Biochemist: A glutamate reaches out from a loop of an archaeal flagella cluster protein to form a salt bridge with our starting nanobody. What happens as the binder changes around that site?

The target sequence is: MASVENIDEMKSYLTPREENEMTASYQNTTSIACPVCEESFDYLVVCKRPETSLSLGKVMNLCTVTNEDGRLFLFTHE

The starting nanobody is: QVQLQESGGGLVQPGGSLRLSCAASGSISDINLMGWYRQTPGNQRELVATIYSFGLTNYADSLKGRFTISRENAENTVYLQMNSLKPEDTAIYYCKYLFGTPGGRLETYWGQGTQVTVSS

Here is the predicted structure of the unmutated complex.
Amino acid sequence: MASVENIDEMKSYLTPREENEMTASYQNTTSIACPVCEESFDYLVVCKRPETSLSLGKVMNLCTVTNEDGRLFLFTHE
Amino acid sequence: QVQLQESGGGLVQPGGSLRLSCAASGSISDINLMGWYRQTPGNQRELVATIYSFGLTNYADSLKGRFTISRENAENTVYLQMNSLKPEDTAIYYCKYLFGTPGGRLETYWGQGTQVTVSS
Repeated sequence: MASVENIDEMKSYLTPREENEMTASYQNTTSIACPVCEESFDYLVVCKRPETSLSLGKVMNLCTVTNEDGRLFLFTHE
Repeated sequence: QVQLQESGGGLVQPGGSLRLSCAASGSISDINLMGWYRQTPGNQRELVATIYSFGLTNYADSLKGRFTISRENAENTVYLQMNSLKPEDTAIYYCKYLFGTPGGRLETYWGQGTQVTVSS
């Protein structure tokens, strides 16, 4: 399992899309590689709470990372 | 095209330290990922550490705390500080350069590798 530091810095290079009380989503419009698997990803989803509900709309692979504070970051791969 | 030049490998005693460097030249992308992987005979290359041009780092869990990756963007050079070296760290260490194109396709370049040997 990979350990990622300073993951929050990535937000500056992504395009914010939707945000609510549970999550914030960012689209990968700059073709940045996923920090977990080093493949393309579509969205970064930042989970604001320890319990989060997601609707993905289809079956897809997710790469998961937690930051220093334990916050969950999800990278979607279609 | 990107060319990668690794240096800093060698022979060191257990508990010792080494600093690897890798310089990238050629058509350098502004947003890229560079890093280090290592390989022992008969095994797949495994992640050691990566760092994005904007500073985000990723480490193999088992190596965190002993190894530190850093980069000097003005020279497109990445470094791996390896402390408290153990015999199991013996491997060929490869530099990697990775960037995305506008079409979402990723391009990968590898260095030729530098040998690190940790033994009494």

Structural biologist: All structures and binding outcomes here are computed estimates, not measurements. Numbering is sequential along each chain, without an antibody scheme. That glutamate is target E38, held by binder Y37 and K96. Nearby, the binder's CDR2 pairs with the target's first strand and leans on the following helix.

Biochemist: Take F54Y with T57N. Binder F54 rests against target M10 and Y13, while binder T57 pairs its backbone with target E5. Is affinity likely to rise or fall?

Structural biologist: It is predicted to fall, so the starting design remains our template, the best design so far. No reliable bound arrangement emerges, leaving no contacts to explain the loss.

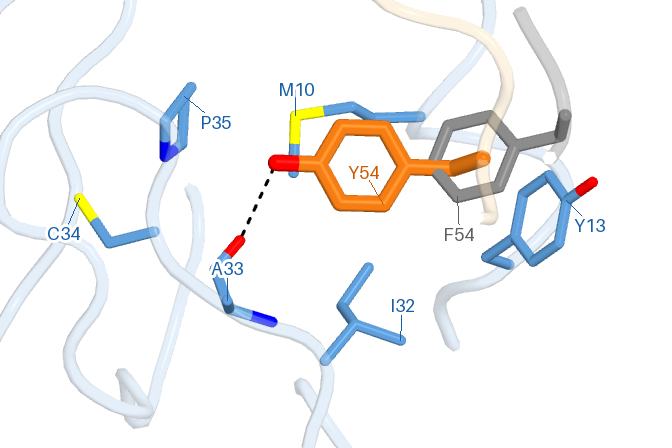
F54Y is shown with target M10, Y13, I32 and P35, with the old side chain gray, the new one orange and target residues blue. Throughout, dashed lines are the polar contacts of just the one model drawn; the discussion ignores those that don't recur across predictions.

Biochemist: In CDR3, binder T101 hydrogen-bonds through its backbone to target S31. After T101L, is binding more or less avid?

Structural biologist: More avid, by prediction, and T101L joins the template. The backbone bond persists. Elsewhere, binder I31 meets target Y13, and binder K64 stops packing against target E5. The leucine gains no contact itself, so any benefit may be indirect.

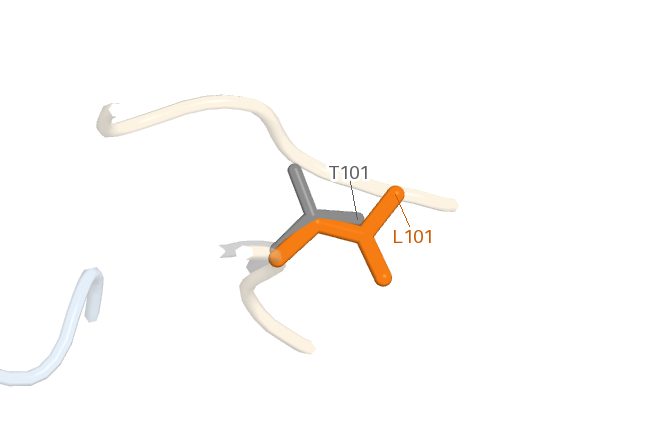
T101L is shown with no target residue near enough to draw.

Biochemist: Its neighbour G100 only grazes target S31. Is binding diminished in the G100Q variant?

Structural biologist: Yes, predicted binding is diminished, and glycine stays. The glutamine bonds to the backbone of target T30, but binder L101 and G104 lose their backbone bonds to target S31 and S40, respectively. Accommodating the longer side chain may displace CDR3.

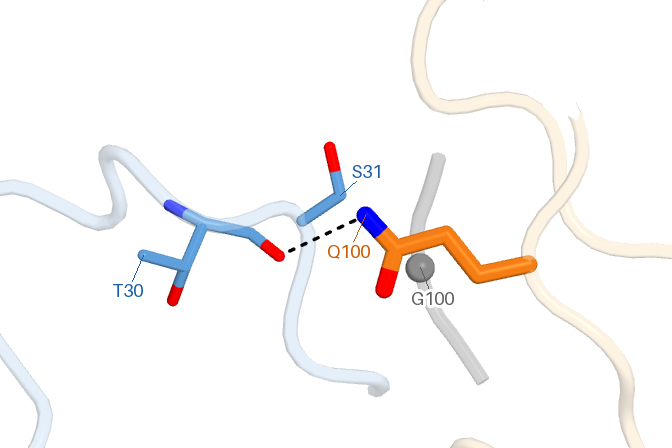
G100Q is shown beside target T30 and S31.

Biochemist: Assess L33F with T57Q. Binder L33, in CDR1, lies against target E38, and binder T57 has its backbone bond to target E5.

Structural biologist: A large loss of affinity is predicted, so the template stands. The variant has no trustworthy placement on the target. A ring might crowd target E38, but the two edits cannot be separated.

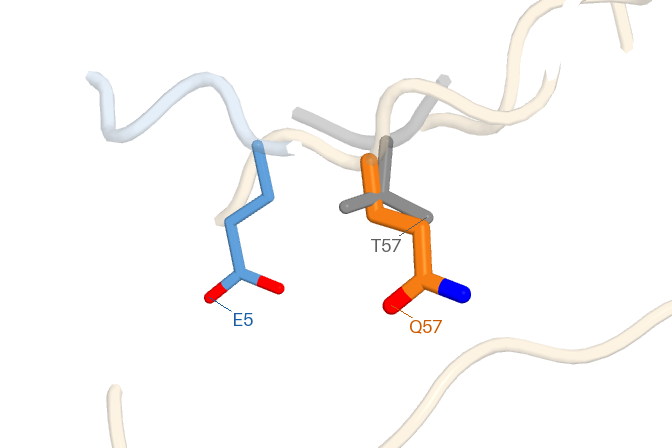
T57Q is shown near target E5, with the variant laid onto the earlier design's pose.

Biochemist: Beside T57, binder N58 touches target V4 and bonds to the backbone of target P35. After T57K and N58V, does the nanobody bind more or less avidly?

Structural biologist: More avidly, the model suggests, and both edits are kept. K57 preserves the backbone pairing and, along with binder Y59, now packs against target E5. V58 gives up the P35 bond but still meets target V4. Lysine plausibly suits the acidic neighbour and valine the nonpolar one, though neither earns separate credit.

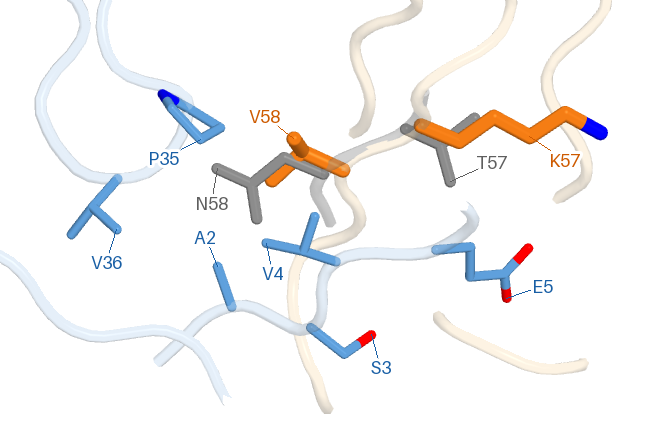
N58V and T57K are shown with target S3, V4, E5 and P35.

Biochemist: Binder K57 now lies along target E5, and binder G104, in CDR3, bonds through its backbone to target S40. Does K57H with G104L diminish binding?

Structural biologist: No, predicted binding is about the same, and the template is unchanged. H57 adds a hydrogen bond to target E5, while L104 keeps its backbone bond and reaches target N28, S31 and D42. Covering such polar residues with leucine may bring little reward.

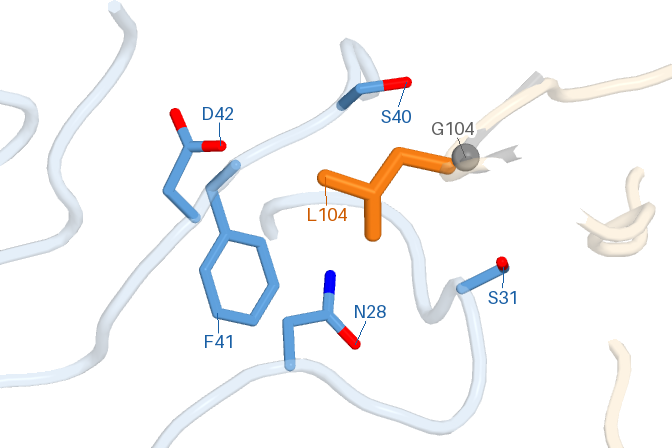
G104L is shown among target N28, S31, S40 and D42.

Biochemist: Is I31S with K57F likely to gain or lose affinity? Binder I31, in CDR1, just brushes target I32, and binder K57 contacts target E5.

Structural biologist: Likely neither; computed affinity holds, and neither edit is adopted. S31 of the binder skims target Y13, while F57 retains both packing and backbone pairing with target E5. That suggests the lysine's charge is dispensable.

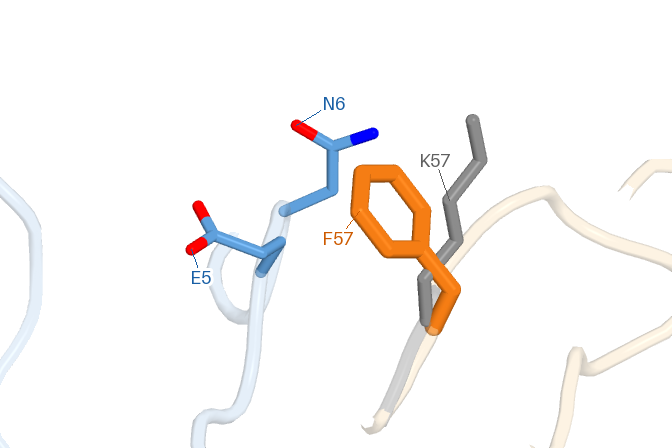
K57F is shown beside target E5 and N6.

Biochemist: Binder G55, in CDR2, has no steady partner, and binder G100 grazes target S31. After G55H and G100S, is binding more or less avid?

Structural biologist: Apparently neither; modelled binding looks unchanged, so the template keeps both glycines. H55 makes a backbone bond to target N6, S100 still only grazes target S31, and binder N32 picks up target I32 and A33. Serine may fit at position 100 more easily than the longer glutamine.

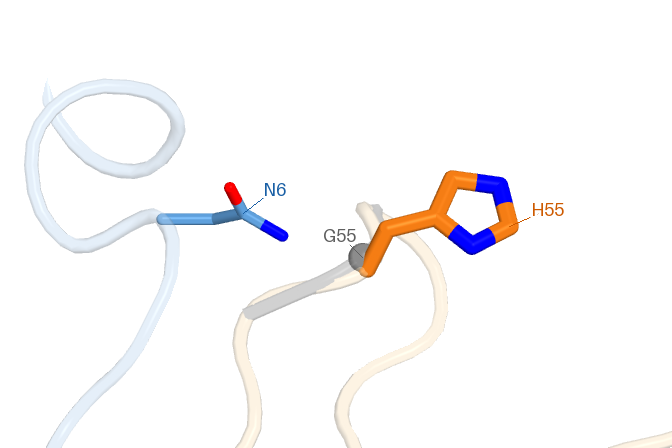
G55H is shown next to target N6.

Biochemist: Binder V58 sits against target V4, and the backbone of binder L101 bonds to target S31. Is binding diminished with V58N and L101V?

Structural biologist: Yes, sharply, in the prediction, and both are dropped. N58 recovers its bond to the backbone of target P35, but V101 has no lasting contact. Valine branches near the backbone, as the original threonine does, and may suit this loop less than leucine. The reversal at 58 could also contribute.

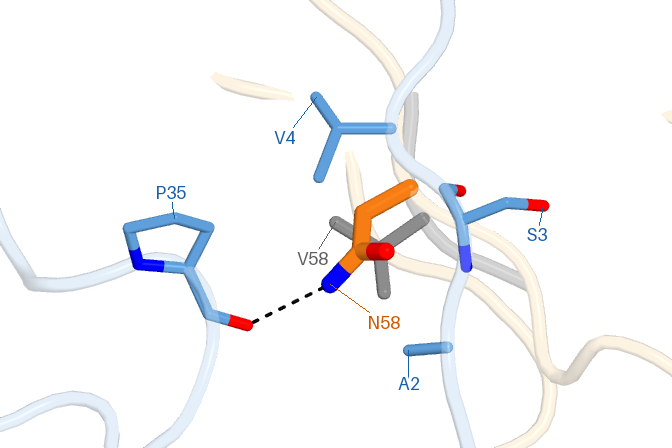
V58N is shown with target A2, S3, V4 and P35.

Biochemist: Assess L33Y with F54W. Binder L33 touches target E38, and binder F54 nestles among target M10, Y13 and I32.

Structural biologist: This variant is expected to lose affinity, leaving the template as it is. Y33 contacts target A33 instead of E38, while W54 keeps the same partners. Extra bulk may fit less comfortably at either position, although the contacts give no clear cause.

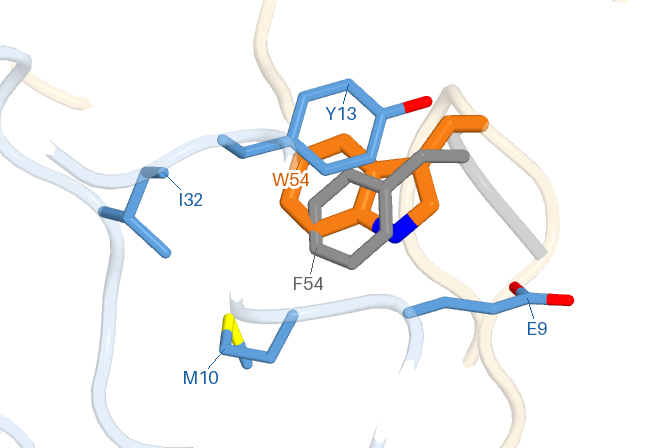
F54W is shown among target E9, M10, Y13 and I32.

Biochemist: Return to binder K57, against target E5, and binder G104, bonded to target S40. After K57H and G104Y, is binding tighter or looser?

Structural biologist: Neither, as modelled, so the template stays. H57 again adds a bond to target E5. Y104 retains the backbone bond, hydrogen-bonds to target Q27 and leans on target N28. This edge seems to have room for large side chains without rewarding them.

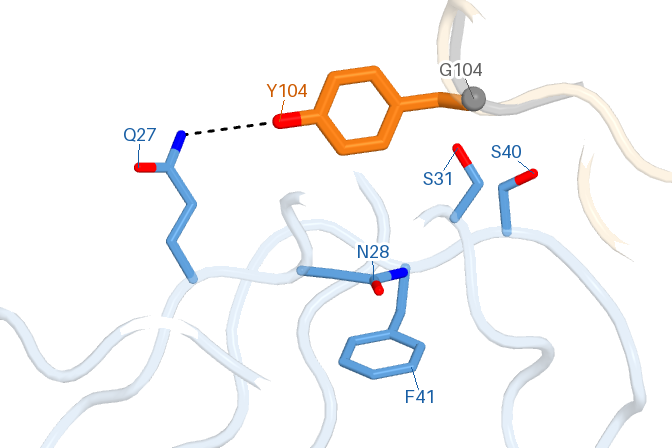
G104Y is shown with target Q27, N28, S31 and S40.

Biochemist: Binder Y59 pairs its backbone with target S3 and touches target E5. In CDR3, binder L106 covers target A33 and E39. Do Y59F and L106S diminish binding?

Structural biologist: No, predicted binding is enhanced, and both enter the template. F59 keeps the tyrosine's contacts. S106 hydrogen-bonds to target E39 and the backbone of target E38, while binder L98 settles against E38. A small hydroxyl side chain plausibly suits this acidic loop better than leucine, though its effect is not isolated.

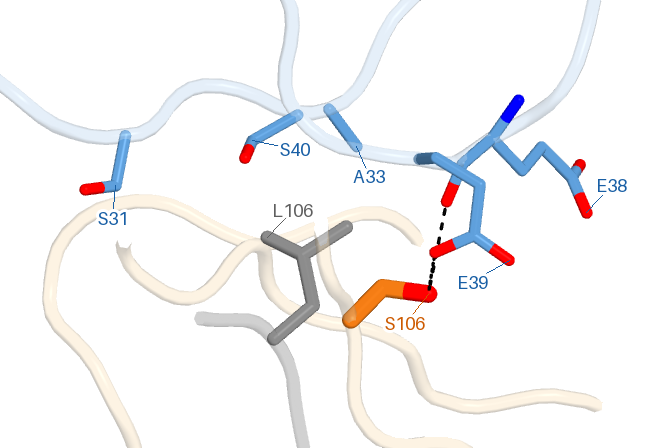
L106S is shown with target A33, E38, E39 and S40.

Biochemist: Binder L56 fits among target V4, N6, I7 and M10, and binder V58 shares that V4. Is L56F with V58G likely to gain or lose affinity?

Structural biologist: It is predicted to lose a great deal, and neither edit is kept. F56 additionally reaches target E5 and P35, but G58 scarcely meets the strand, and binder Y52 loses its bond to the backbone of target C34. The ring may disturb its neighbours while glycine leaves a gap.

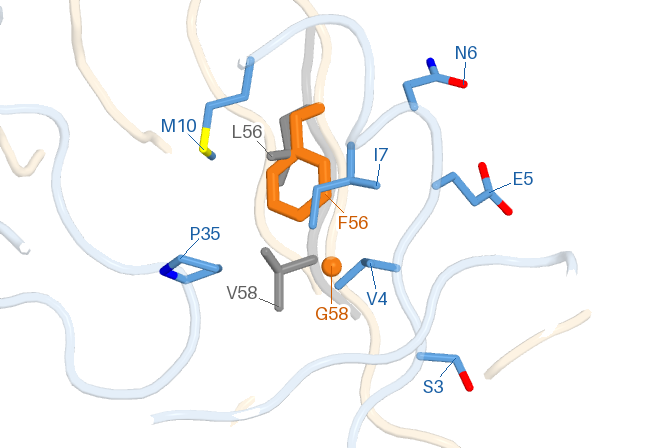
L56F and V58G are shown with target V4, N6, I7, M10 and P35.

Biochemist: With binder L56 in that same niche, binder G100 lightly touches target S31, A33 and S40. After L56Y and G100Y, is binding more or less avid?

Structural biologist: Far less avid, by prediction, so the template holds. No convincing complex forms in the model. Crowding is a reasonable guess, since phenylalanine at 56 and glutamine at 100 also appear in variants that fare worse.

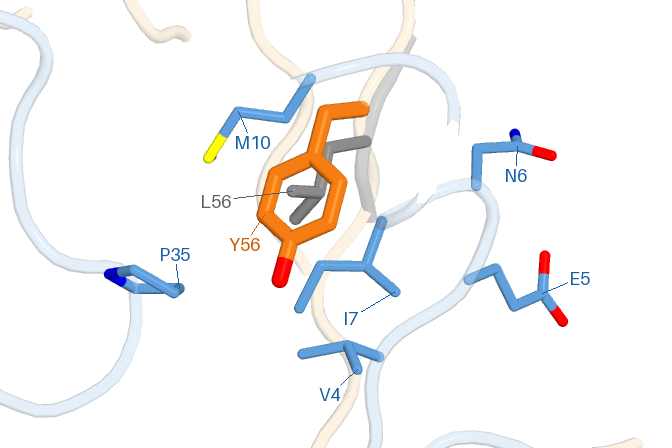
L56Y is shown among target V4, N6, I7 and M10.

Biochemist: In CDR2, binder Y52 lies against target I32, A33 and P35 and bonds to the target backbone at A33 and C34. Binder V58 touches target V4. Is binding diminished with Y52N and V58A?

Structural biologist: Yes, computed binding is greatly diminished, and the edits are set aside. The binder's position is too uncertain to read contacts from. Shortening both side chains probably removes nonpolar packing, and asparagine may not reach the tyrosine's bonding partners.

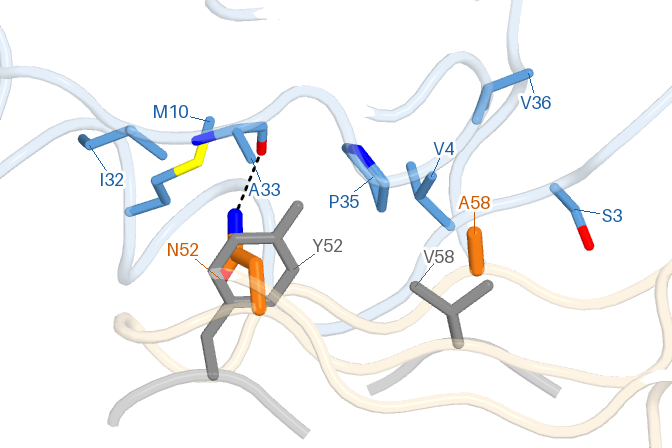
Y52N and V58A are shown with target V4, I32, A33 and P35.

Biochemist: Assess F59W with R105W. Binder F59 pairs with target S3 and touches target E5, while binder R105, in CDR3, pairs its backbone with target S40.

Structural biologist: Expect a large loss of affinity; the template is retained. W59 spreads across target S3, V4 and E5, but W105 loses steady contact. Binder I31 also leaves target Y13 and I32, and binder L56 leaves target M10. The bulky rings may shift the interface, though either could be responsible.

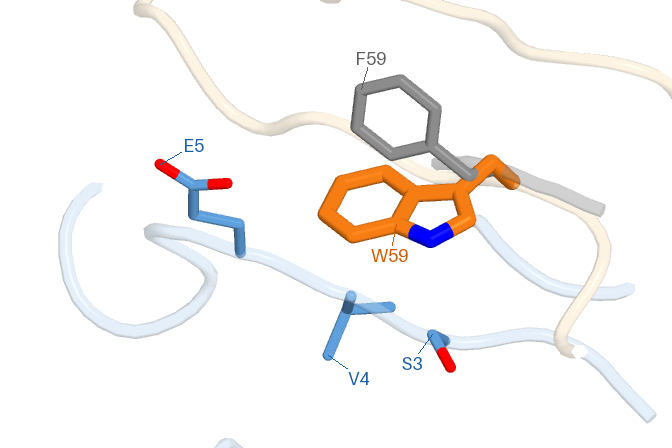
F59W is shown along target S3, V4 and E5.

Biochemist: In the template, I31 contacts target Y13 and I32, and binder G103 brushes target S40. After I31M and G103S, does it bind more or less avidly?

Structural biologist: Apparently neither; predicted binding holds, and so does the template. M31 keeps the same partners, suggesting another nonpolar chain can serve. S103 has no steady contact, and binder G104 and R105 each lose a bond to target S40. The contacts do not explain why that costs so little.

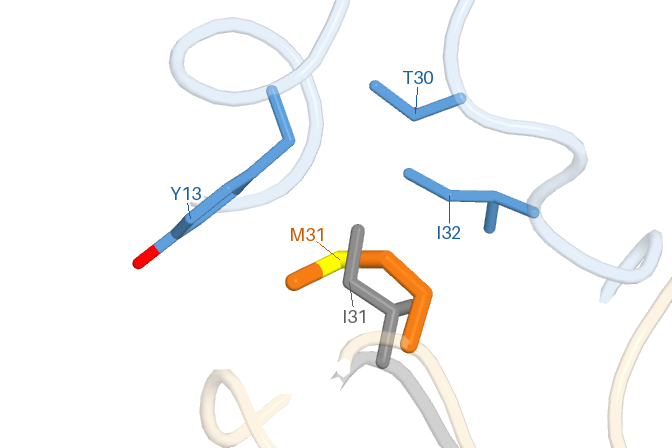
I31M is shown with target Y13, T30 and I32.

Biochemist: Binder K57 pairs with the backbone of target E5, and binder V58 meets target V4. Is binding diminished with K57Y and V58Y?

Structural biologist: Yes, severely, according to the prediction, and neither is carried forward. Y58 reaches target P35 and bonds to target E38, but Y57 loses the backbone pairing, and binder Y52 loses its bond to target C34. Since other rings are tolerated at 57, bulk at 58 may be prying the strands apart.

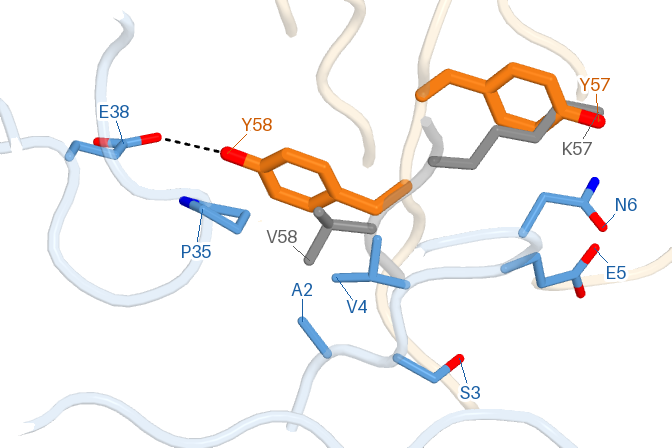
V58Y and K57Y are shown with target V4, E5, P35 and E38.

Biochemist: Which design comes out best overall?

Structural biologist: The template carrying T57K, N58V, Y59F, T101L and L106S. It is predicted to bind far better than the start, with a confidently modelled interface.

Its sequence is: QVQLQESGGGLVQPGGSLRLSCAASGSISDINLMGWYRQTPGNQRELVATIYSFGLKVFADSLKGRFTISRENAENTVYLQMNSLKPEDTAIYYCKYLFGLPGGRSETYWGQGTQVTVSS

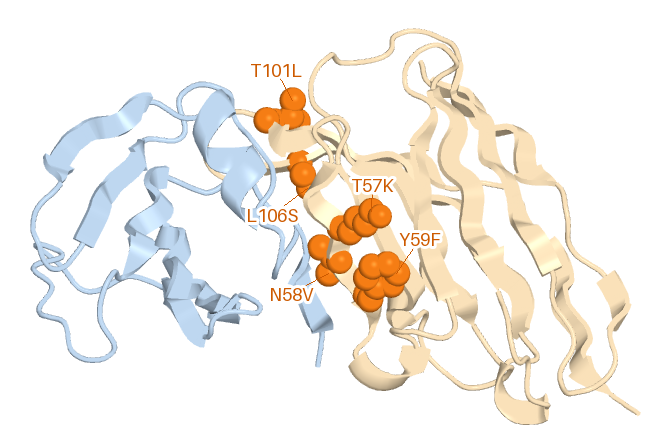
The whole final complex is shown with the target pale blue, the binder pale orange and side chains that differ from the start as orange spheres.

Biochemist: So what does this target want from a binder?

Structural biologist: The predictions favor backbone pairing from binder 57 and 59 to target E5 and S3, supported by framework D61 and K64. The side chain at 57 can vary, but its neighbours seem to need a close fit: valine at 58 against target V4, leucine at 56 between strand and helix, phenylalanine at 54 against target M10 and Y13, and tyrosine at 52 on the target loop from I32 to P35.

Around target E38 and E39, they favor polar partners, namely binder Y37, K96 and a small serine at 106. In the rest of CDR3, they favor a small residue at 100, leucine at 101 and backbone bonds to target S40.

They argue against rings at binder 33, 56 and 58, larger rings at 54, paired tryptophans at 59 and 105, and shrinking 52 or 58, although all those warnings come from combined edits. Extra contacts alone do not raise predicted affinity, so preserve the backbone pairing and snug nonpolar packing first.